Engineer: How does a nanobody grip a helical surface where a row of acidic side chains lies beside greasy and aromatic ones? Burying either kind against an unsuitable partner has a cost. The target is a tetratricopeptide repeat protein from Alteromonadaceae.

Target sequence: MGTWQGLMVKGNECFSAKLWSDAEYYYDQAIDILDGMLHQNPKSIEAIQGWICGYHNLSTLFQKTGEIARAQKCLLIPHQSMMHMAQREDIDDDQQLIAIQATKLTLTPLLEFAQTYPTCEGCVDMLMDQYRAAYQDNRTFH

Starting nanobody: QVQLVESGGGLVQAGGSLRLSCAASGSTFGTFYMGWYRQAPGKQRELVAAISRLDKIKYADSVKGRFTLSRDNAKNTVYLQMNSLKPEDTAVYYCNVYGFVEYWGQGTQVTVSS

The two are predicted to dock like this:
Amino acid sequence: MGTWQGLMVKGNECFSAKLWSDAEYYYDQAIDILDGMLHQNPKSIEAIQGWICGYHNLSTLFQKTGEIARAQKCLLIPHQSMMHMAQREDIDDDQQLIAIQATKLTLTPLLEFAQTYPTCEGCVDMLMDQYRAAYQDNRTFH
Amino acid sequence: QVQLVESGGGLVQAGGSLRLSCAASGSTFGTFYMGWYRQAPGKQRELVAAISRLDKIKYADSVKGRFTLSRDNAKNTVYLQMNSLKPEDTAVYYCNVYGFVEYWGQGTQVTVSS
Repeated sequence: MGTWQGLMVKGNECFSAKLWSDAEYYYDQAIDILDGMLHQNPKSIEAIQGWICGYHNLSTLFQKTGEIARAQKCLLIPHQSMMHMAQREDIDDDQQLIAIQATKLTLTPLLEFAQTYPTCEGCVDMLMDQYRAAYQDNRTFH
Repeated sequence: QVQLVESGGGLVQAGGSLRLSCAASGSTFGTFYMGWYRQAPGKQRELVAAISRLDKIKYADSVKGRFTLSRDNAKNTVYLQMNSLKPEDTAVYYCNVYGFVEYWGQGTQVTVSS
């Protein structure tokens, strides 16, 4: 399995078998492929979803191994990346809209994480403000 | 927008050392996938060293053991320590941020005299 989908499946199999180092390796390799795909086509919704999934799988793995700071970083990377893309003025409207929609996917796990591991004064409020901004004018998107 | 500023290039004798730095500004992002590329006159730009968003580092075979890449996340800065420099290392060195959108620095000249 040389595809990112096949590597993700191998990672999930290793995760289910509690082979944490092997699971991390396969998730990392899948993310590397997806990084390259998204460099070539940053509008690929499938690749964005796979890329976010890879980081979220790593976060779950690190929570299982007690590596909470690493787990948080894996949730922050896709969220901050999508927020950065959503704020750029030098990309087309389709790419910007895709990034905005992706922040809805990346924000929810961060809120759940912050409630489970409250390590930052004000972080929940900040994330809630981002959430409201991401959904602020739902009617104008139709 | 992200701006990349390289520094630390110059002229050095073979066997000497230089330390390049690249500061990323204009963003509140966390860790970037960052690297150094180089381009000698008449040659294609090639990867020298890169660090992933999760701090995994890779080097070109030609620089392994001589160059060390490091990152200071608080300063959004990467450093390339170049030891045992050879005339073949002479090139313009470019800092790069890689991902959905790619950013390049202006480049810094490294010249290694024999």

Analyst: All the structures and binding changes here are calculated, not measured. Numbering runs sequentially along each chain, with no antibody scheme. Each variant is built on the incumbent, the best design so far, and compared with it.

Engineer: What about R to Q at position 53, in CDR2, with Y to E at position 98, in CDR3?

Analyst: The pair is predicted to bind much more tightly and becomes the incumbent. Q53 gives up the salt bridge to target D35 but keeps the backbone hydrogen bond to K73 and the packing against I77. E98 rests on target H39, as the tyrosine did. Elsewhere, binder G30 gains a backbone hydrogen bond to target S81, and binder F32 settles against target D35 and L38. Better seating of CDR1 may explain the gain, but neither swap can be credited alone.

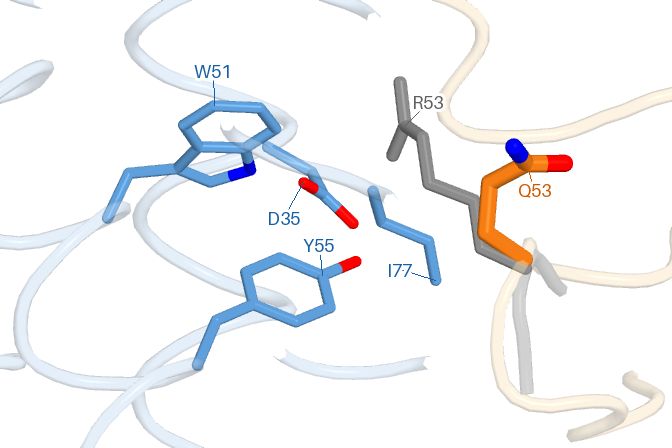
R to Q at position 53 near target D35 and I77, with the old side chain gray, the new one orange and target residues blue. In every panel, a dashed line is a polar contact in that particular model; some don't hold up in repeat predictions, and the text doesn't count them.

Engineer: And L to R at position 54, in CDR2?

Analyst: The calculation favors it, so it is carried forward. Leucine touched target Y55 and L58. Arginine forms salt bridges with target D28, D32 and D35, hydrogen-bonds to Y55, and lies against I31. Its long stem and charged tip seem to suit an acidic patch with a greasy edge.

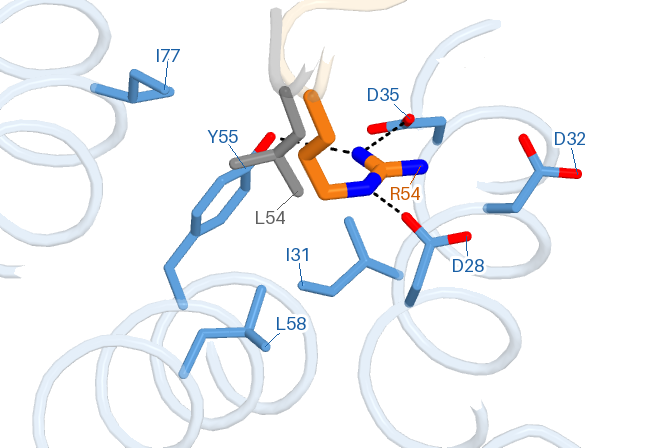
L to R at position 54, with target D28, D32, D35 and Y55.

Engineer: F to I at position 100, in CDR3?

Analyst: That is predicted to bind far more weakly. Phenylalanine sits among target L38, P42, W51, M82 and M85, while isoleucine reaches only P42 and M85. The shorter, branched side chain probably leaves this hydrophobic pocket underfilled.

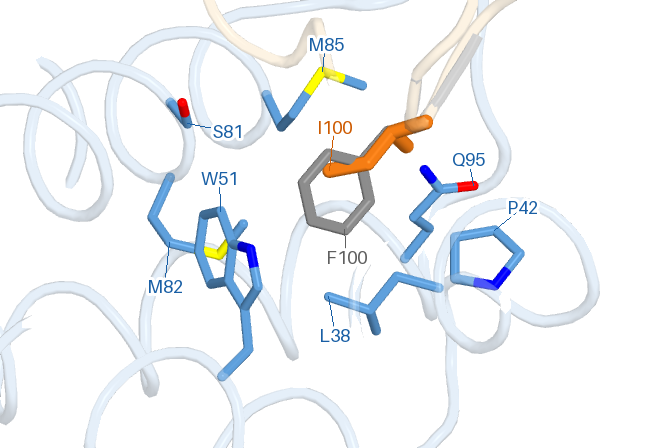
F to I at position 100, with target L38, P42, W51, M82 and M85.

Engineer: T to I at position 31, in CDR1?

Analyst: Predicted binding is essentially unchanged, and the incumbent stays. Neither side chain makes lasting contact with the target, so the extra greasy surface has no evident partner.

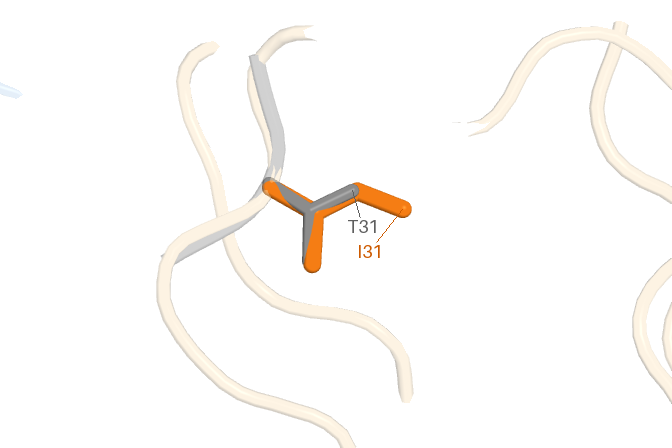
T to I at position 31, with no target residue close enough to draw.

Engineer: G to F at position 99 together with F to R at position 100?

Analyst: The calculation strongly disfavors them and finds no reliable bound arrangement. In the incumbent, the G99 backbone hydrogen-bonds to target H39 beside the pocket holding F100. Bulk at that turn or charge in the pocket could each be responsible.

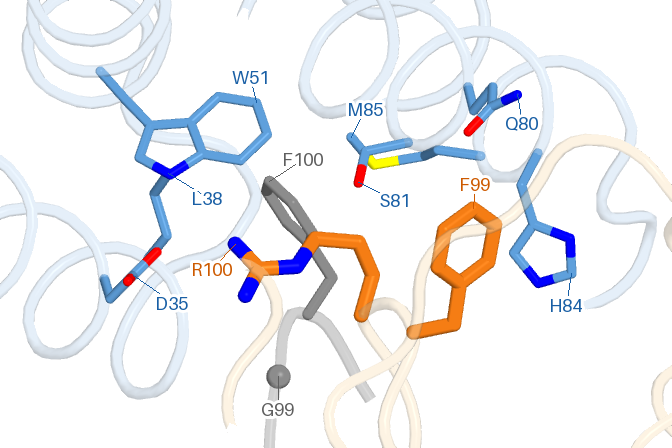
G to F at position 99 and F to R at position 100, with target L38, W51 and M85.

Engineer: Y to N at position 33, in CDR1, with F to I at position 100?

Analyst: Much weaker binding is predicted. Y33 hydrogen-bonded to target D32, whereas asparagine finds no stable partner. The nanobody shifts, and I100 touches much of the pocket but misses target P42. Binder G30 and F32 lose their holds on target S81 and D35, and new contacts by binder F29 apparently don't compensate. Isoleucine was already costly alone, so the asparagine's share is unclear.

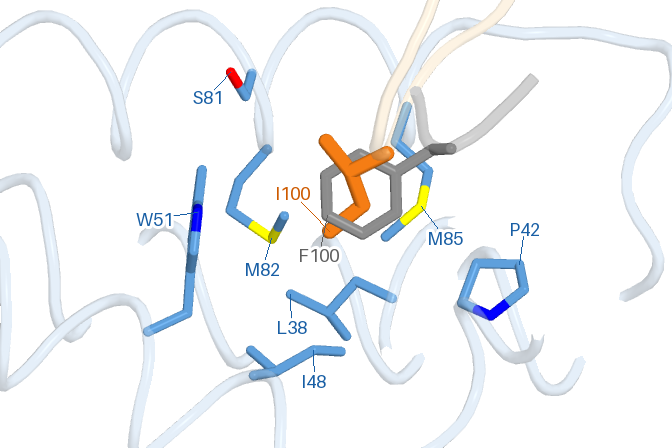
F to I at position 100, with target L38, W51, M82 and M85.

Engineer: F to L at position 32 and Y to F at position 33, both in CDR1?

Analyst: This variant is predicted to bind more weakly. F32 spanned target D35, L38, H39 and W51, and leucine keeps only L38 and W51. Without its hydroxyl, residue 33 loses the hydrogen bond to target D32 and leans on D35. Binder K56 picks up D32, but G99 lets go of target H39. Either swap could contribute to the loss.

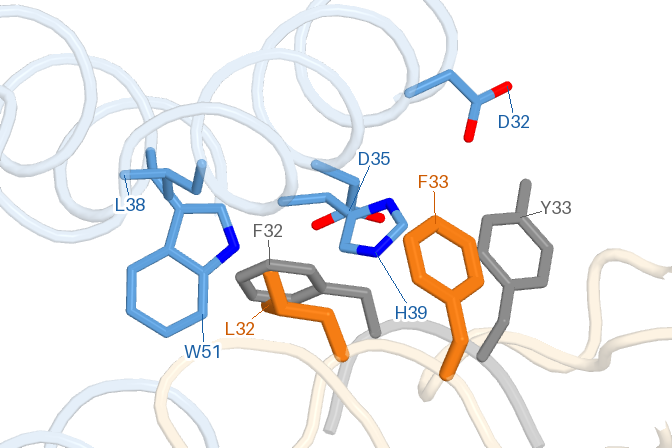
F to L at position 32 and Y to F at position 33, with target D32, D35, L38 and W51.

Engineer: F to L at position 100 with Y to Q at position 103, also in CDR3?

Analyst: They are heavily disfavored by the calculation, with no trustworthy pose to inspect. The swaps remove the pocket's aromatic ring and a tyrosine that hydrogen-bonded to target R88. Losing the ring is a plausible cause, though it isn't isolated here.

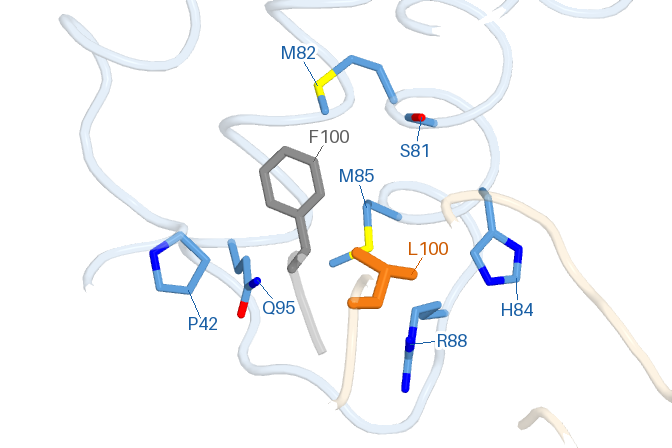
F to L at position 100, with the variant overlaid on the earlier pose near target P42, M82 and M85.

Engineer: G to D at position 30, in CDR1, with D to Y at position 55, in CDR2?

Analyst: Predicted binding is far weaker. D30 trades glycine's backbone hydrogen bond to target S81 for a salt bridge with R88 and contact with M85. Binder Y55 packs against and hydrogen-bonds to target K73, which the aspartate only grazed. Binder F29 leaves target H84. The new contacts look attractive and don't readily explain the result, though CDR1 may be less well seated.

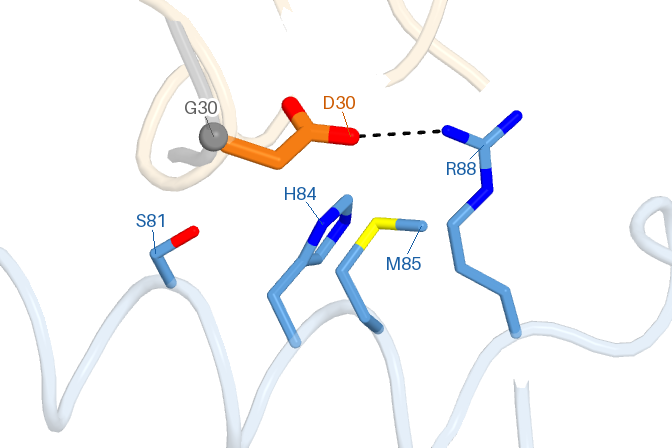
G to D at position 30, with target S81, H84, M85 and R88.

Engineer: V to F at position 101 and E to L at position 102, in CDR3?

Analyst: The calculation sees little difference, so neither is kept. F101 extends valine's contact with target R88 to M85 and I91, and L102 rests on target H39 as the glutamate did. The added packing brings no net predicted benefit.

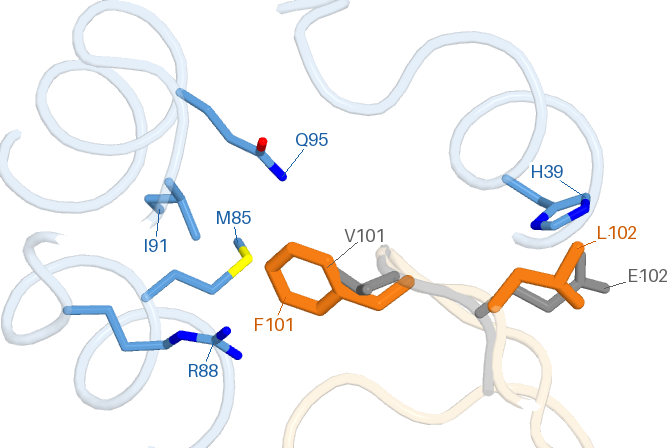
V to F at position 101 and E to L at position 102, with target H39, M85, R88 and I91.

Engineer: F to Y at position 32 with K to M at position 56, in CDR2?

Analyst: This pair is predicted to bind much more weakly, and its placement is uncertain. A hydroxyl may fit poorly where F32 meets target L38 and W51. K56 only brushed target D28 and Q29, but methionine also removes a positive charge near the acidic patch.

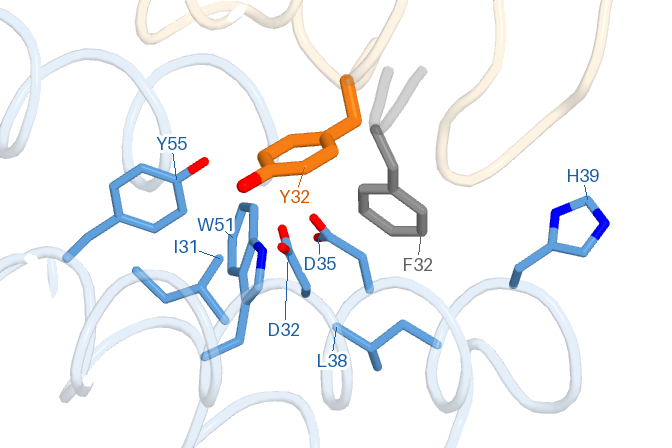
F to Y at position 32, with target D35, L38, H39 and W51.

Engineer: F to R at position 32 with Y to F at position 33?

Analyst: The calculation disfavors that by a wide margin. R32 forms a salt bridge with target D35, hydrogen-bonds to its backbone, and still touches L38 and W51, but loses H39. F33 again lacks the bond to target D32. The same F33 cost less alongside leucine, which suggests that position 32 prefers a nonpolar side chain even with an acid within reach.

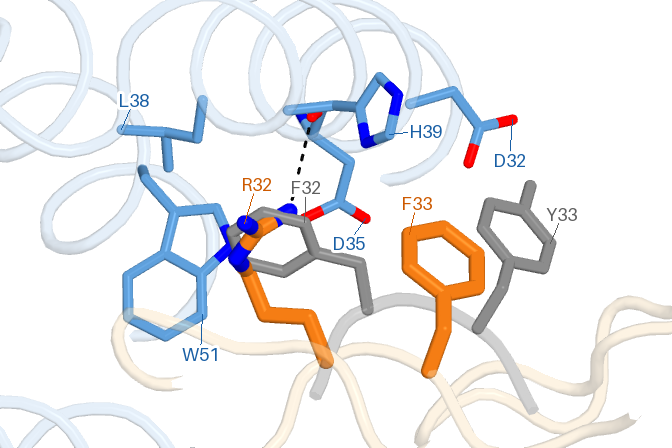
F to R at position 32 and Y to F at position 33, with target D32, D35, L38 and W51.

Engineer: R to G at position 54?

Analyst: Far weaker binding is expected, and no dependable pose emerges. Glycine removes the salt bridges to target D28, D32 and D35, along with the contacts to I31 and Y55. This lone swap supports the arginine as an anchor, although added loop flexibility could also matter.

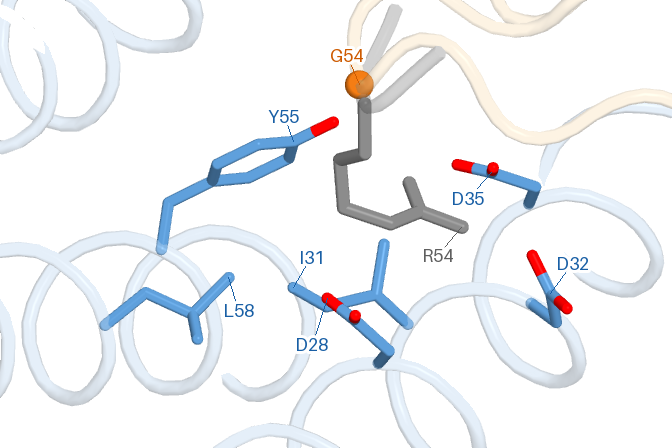
R to G at position 54, with target D28, D32, D35 and Y55.

Engineer: F to L at position 32 with D to R at position 55?

Analyst: These are strongly disfavored by the calculation, which cannot place the nanobody with confidence. Leucine offers less surface than the ring, and arginine may put a positive charge near target K73, where the aspartate made light contact. Their effects can't be separated.

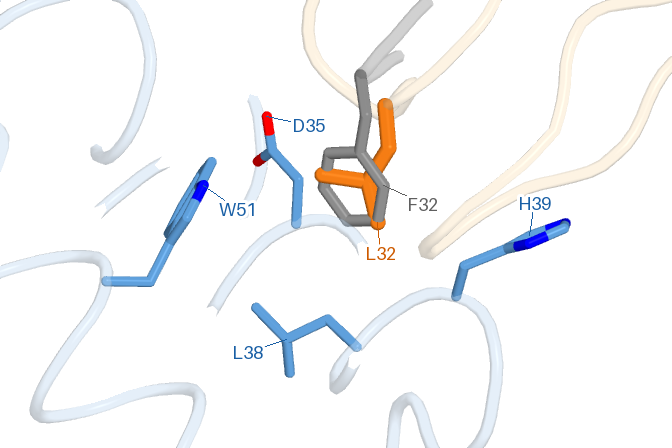
F to L at position 32, with target D35, L38, H39 and W51.

Engineer: G to N at position 99?

Analyst: It is predicted to bind much more weakly. Glycine's backbone bond to target H39 gives way to hydrogen bonds with S81 and packing against H84. The nanobody shifts, and binder F29, G30 and F32 lose contacts with target H84, S81 and D35, respectively. A side chain here seems to displace CDR1, which may also apply to the earlier phenylalanine.

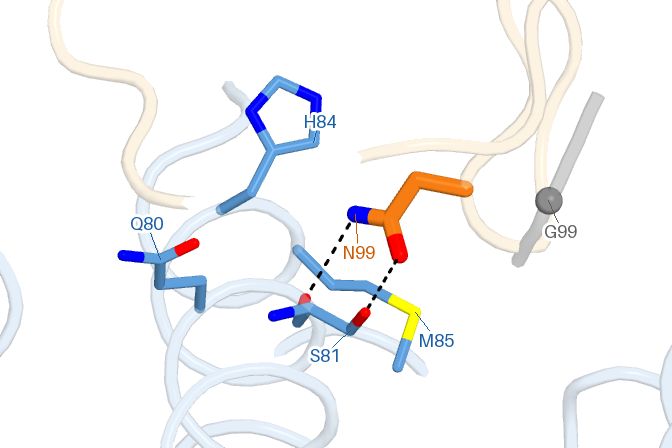
G to N at position 99, with the old binder overlaid on the new pose near target S81 and H84.

Engineer: E to Y at position 98 with V to G at position 101?

Analyst: Tighter binding is predicted, and this becomes the incumbent. The restored tyrosine lies against target H39, as the glutamate did. G101 gives up valine's contact with target R88 and only skims H39. The contacts don't explain the gain. Glycine might let CDR3 relax, but neither swap is isolated.

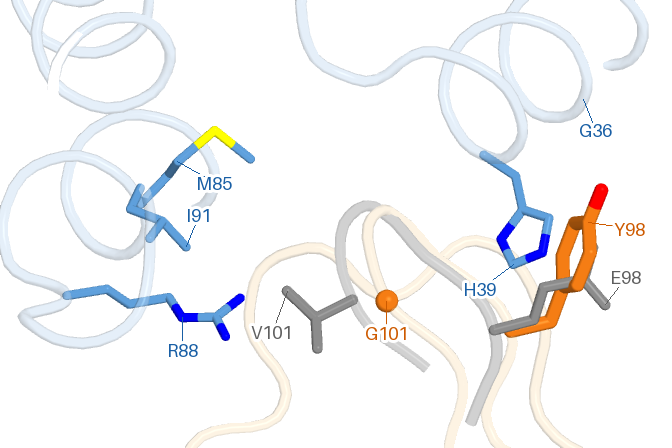
E to Y at position 98 and V to G at position 101, with target H39, M85 and R88.

Engineer: Which design comes out best overall?

Analyst: That one. It differs from the start by Q53, R54 and G101, has a confidently modelled interface, and is predicted to bind far more tightly.

Final nanobody: QVQLVESGGGLVQAGGSLRLSCAASGSTFGTFYMGWYRQAPGKQRELVAAISQRDKIKYADSVKGRFTLSRDNAKNTVYLQMNSLKPEDTAVYYCNVYGFGEYWGQGTQVTVSS

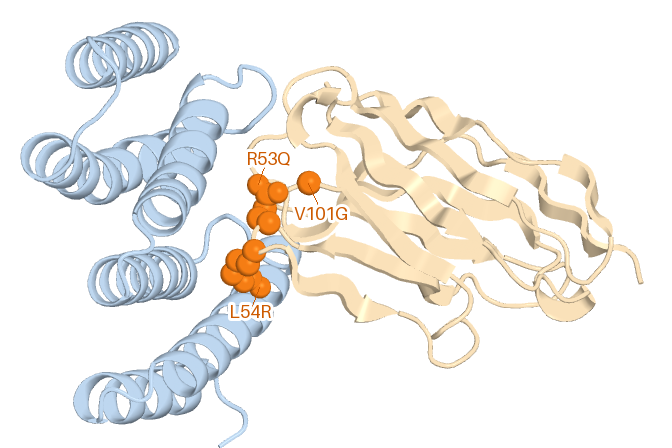
The final complex, with the target pale blue, the binder pale orange and side chains that differ from the start as orange spheres.

Engineer: So what does this target want from a binder?

Analyst: The predictions favor arginine at binder position 54, facing target D28, D32 and D35, and phenylalanine at 100, filling the pocket of target L38, P42, W51, M82 and M85. Glycine at 99 appears to keep the loops seated. Single swaps support all three.

Paired swaps give less direct support for phenylalanine at 32 against target L38 and W51, tyrosine at 33 bonding to target D32, and glycine at 30 beside target S81. Q53, Y98 and G101 belong to the best design, but their individual worth is unresolved. Extra hydrophobic surface at 31, or at 101 and 102 together, brings no predicted gain.

The calculation argues against shrinking the side chains at 54 or 100, adding bulk at 99, and putting a charge at 32. Favored designs pair positive charge with the acidic patch and aromatic rings with the greasy surface, and new contacts that unseat those already in place tend to lose.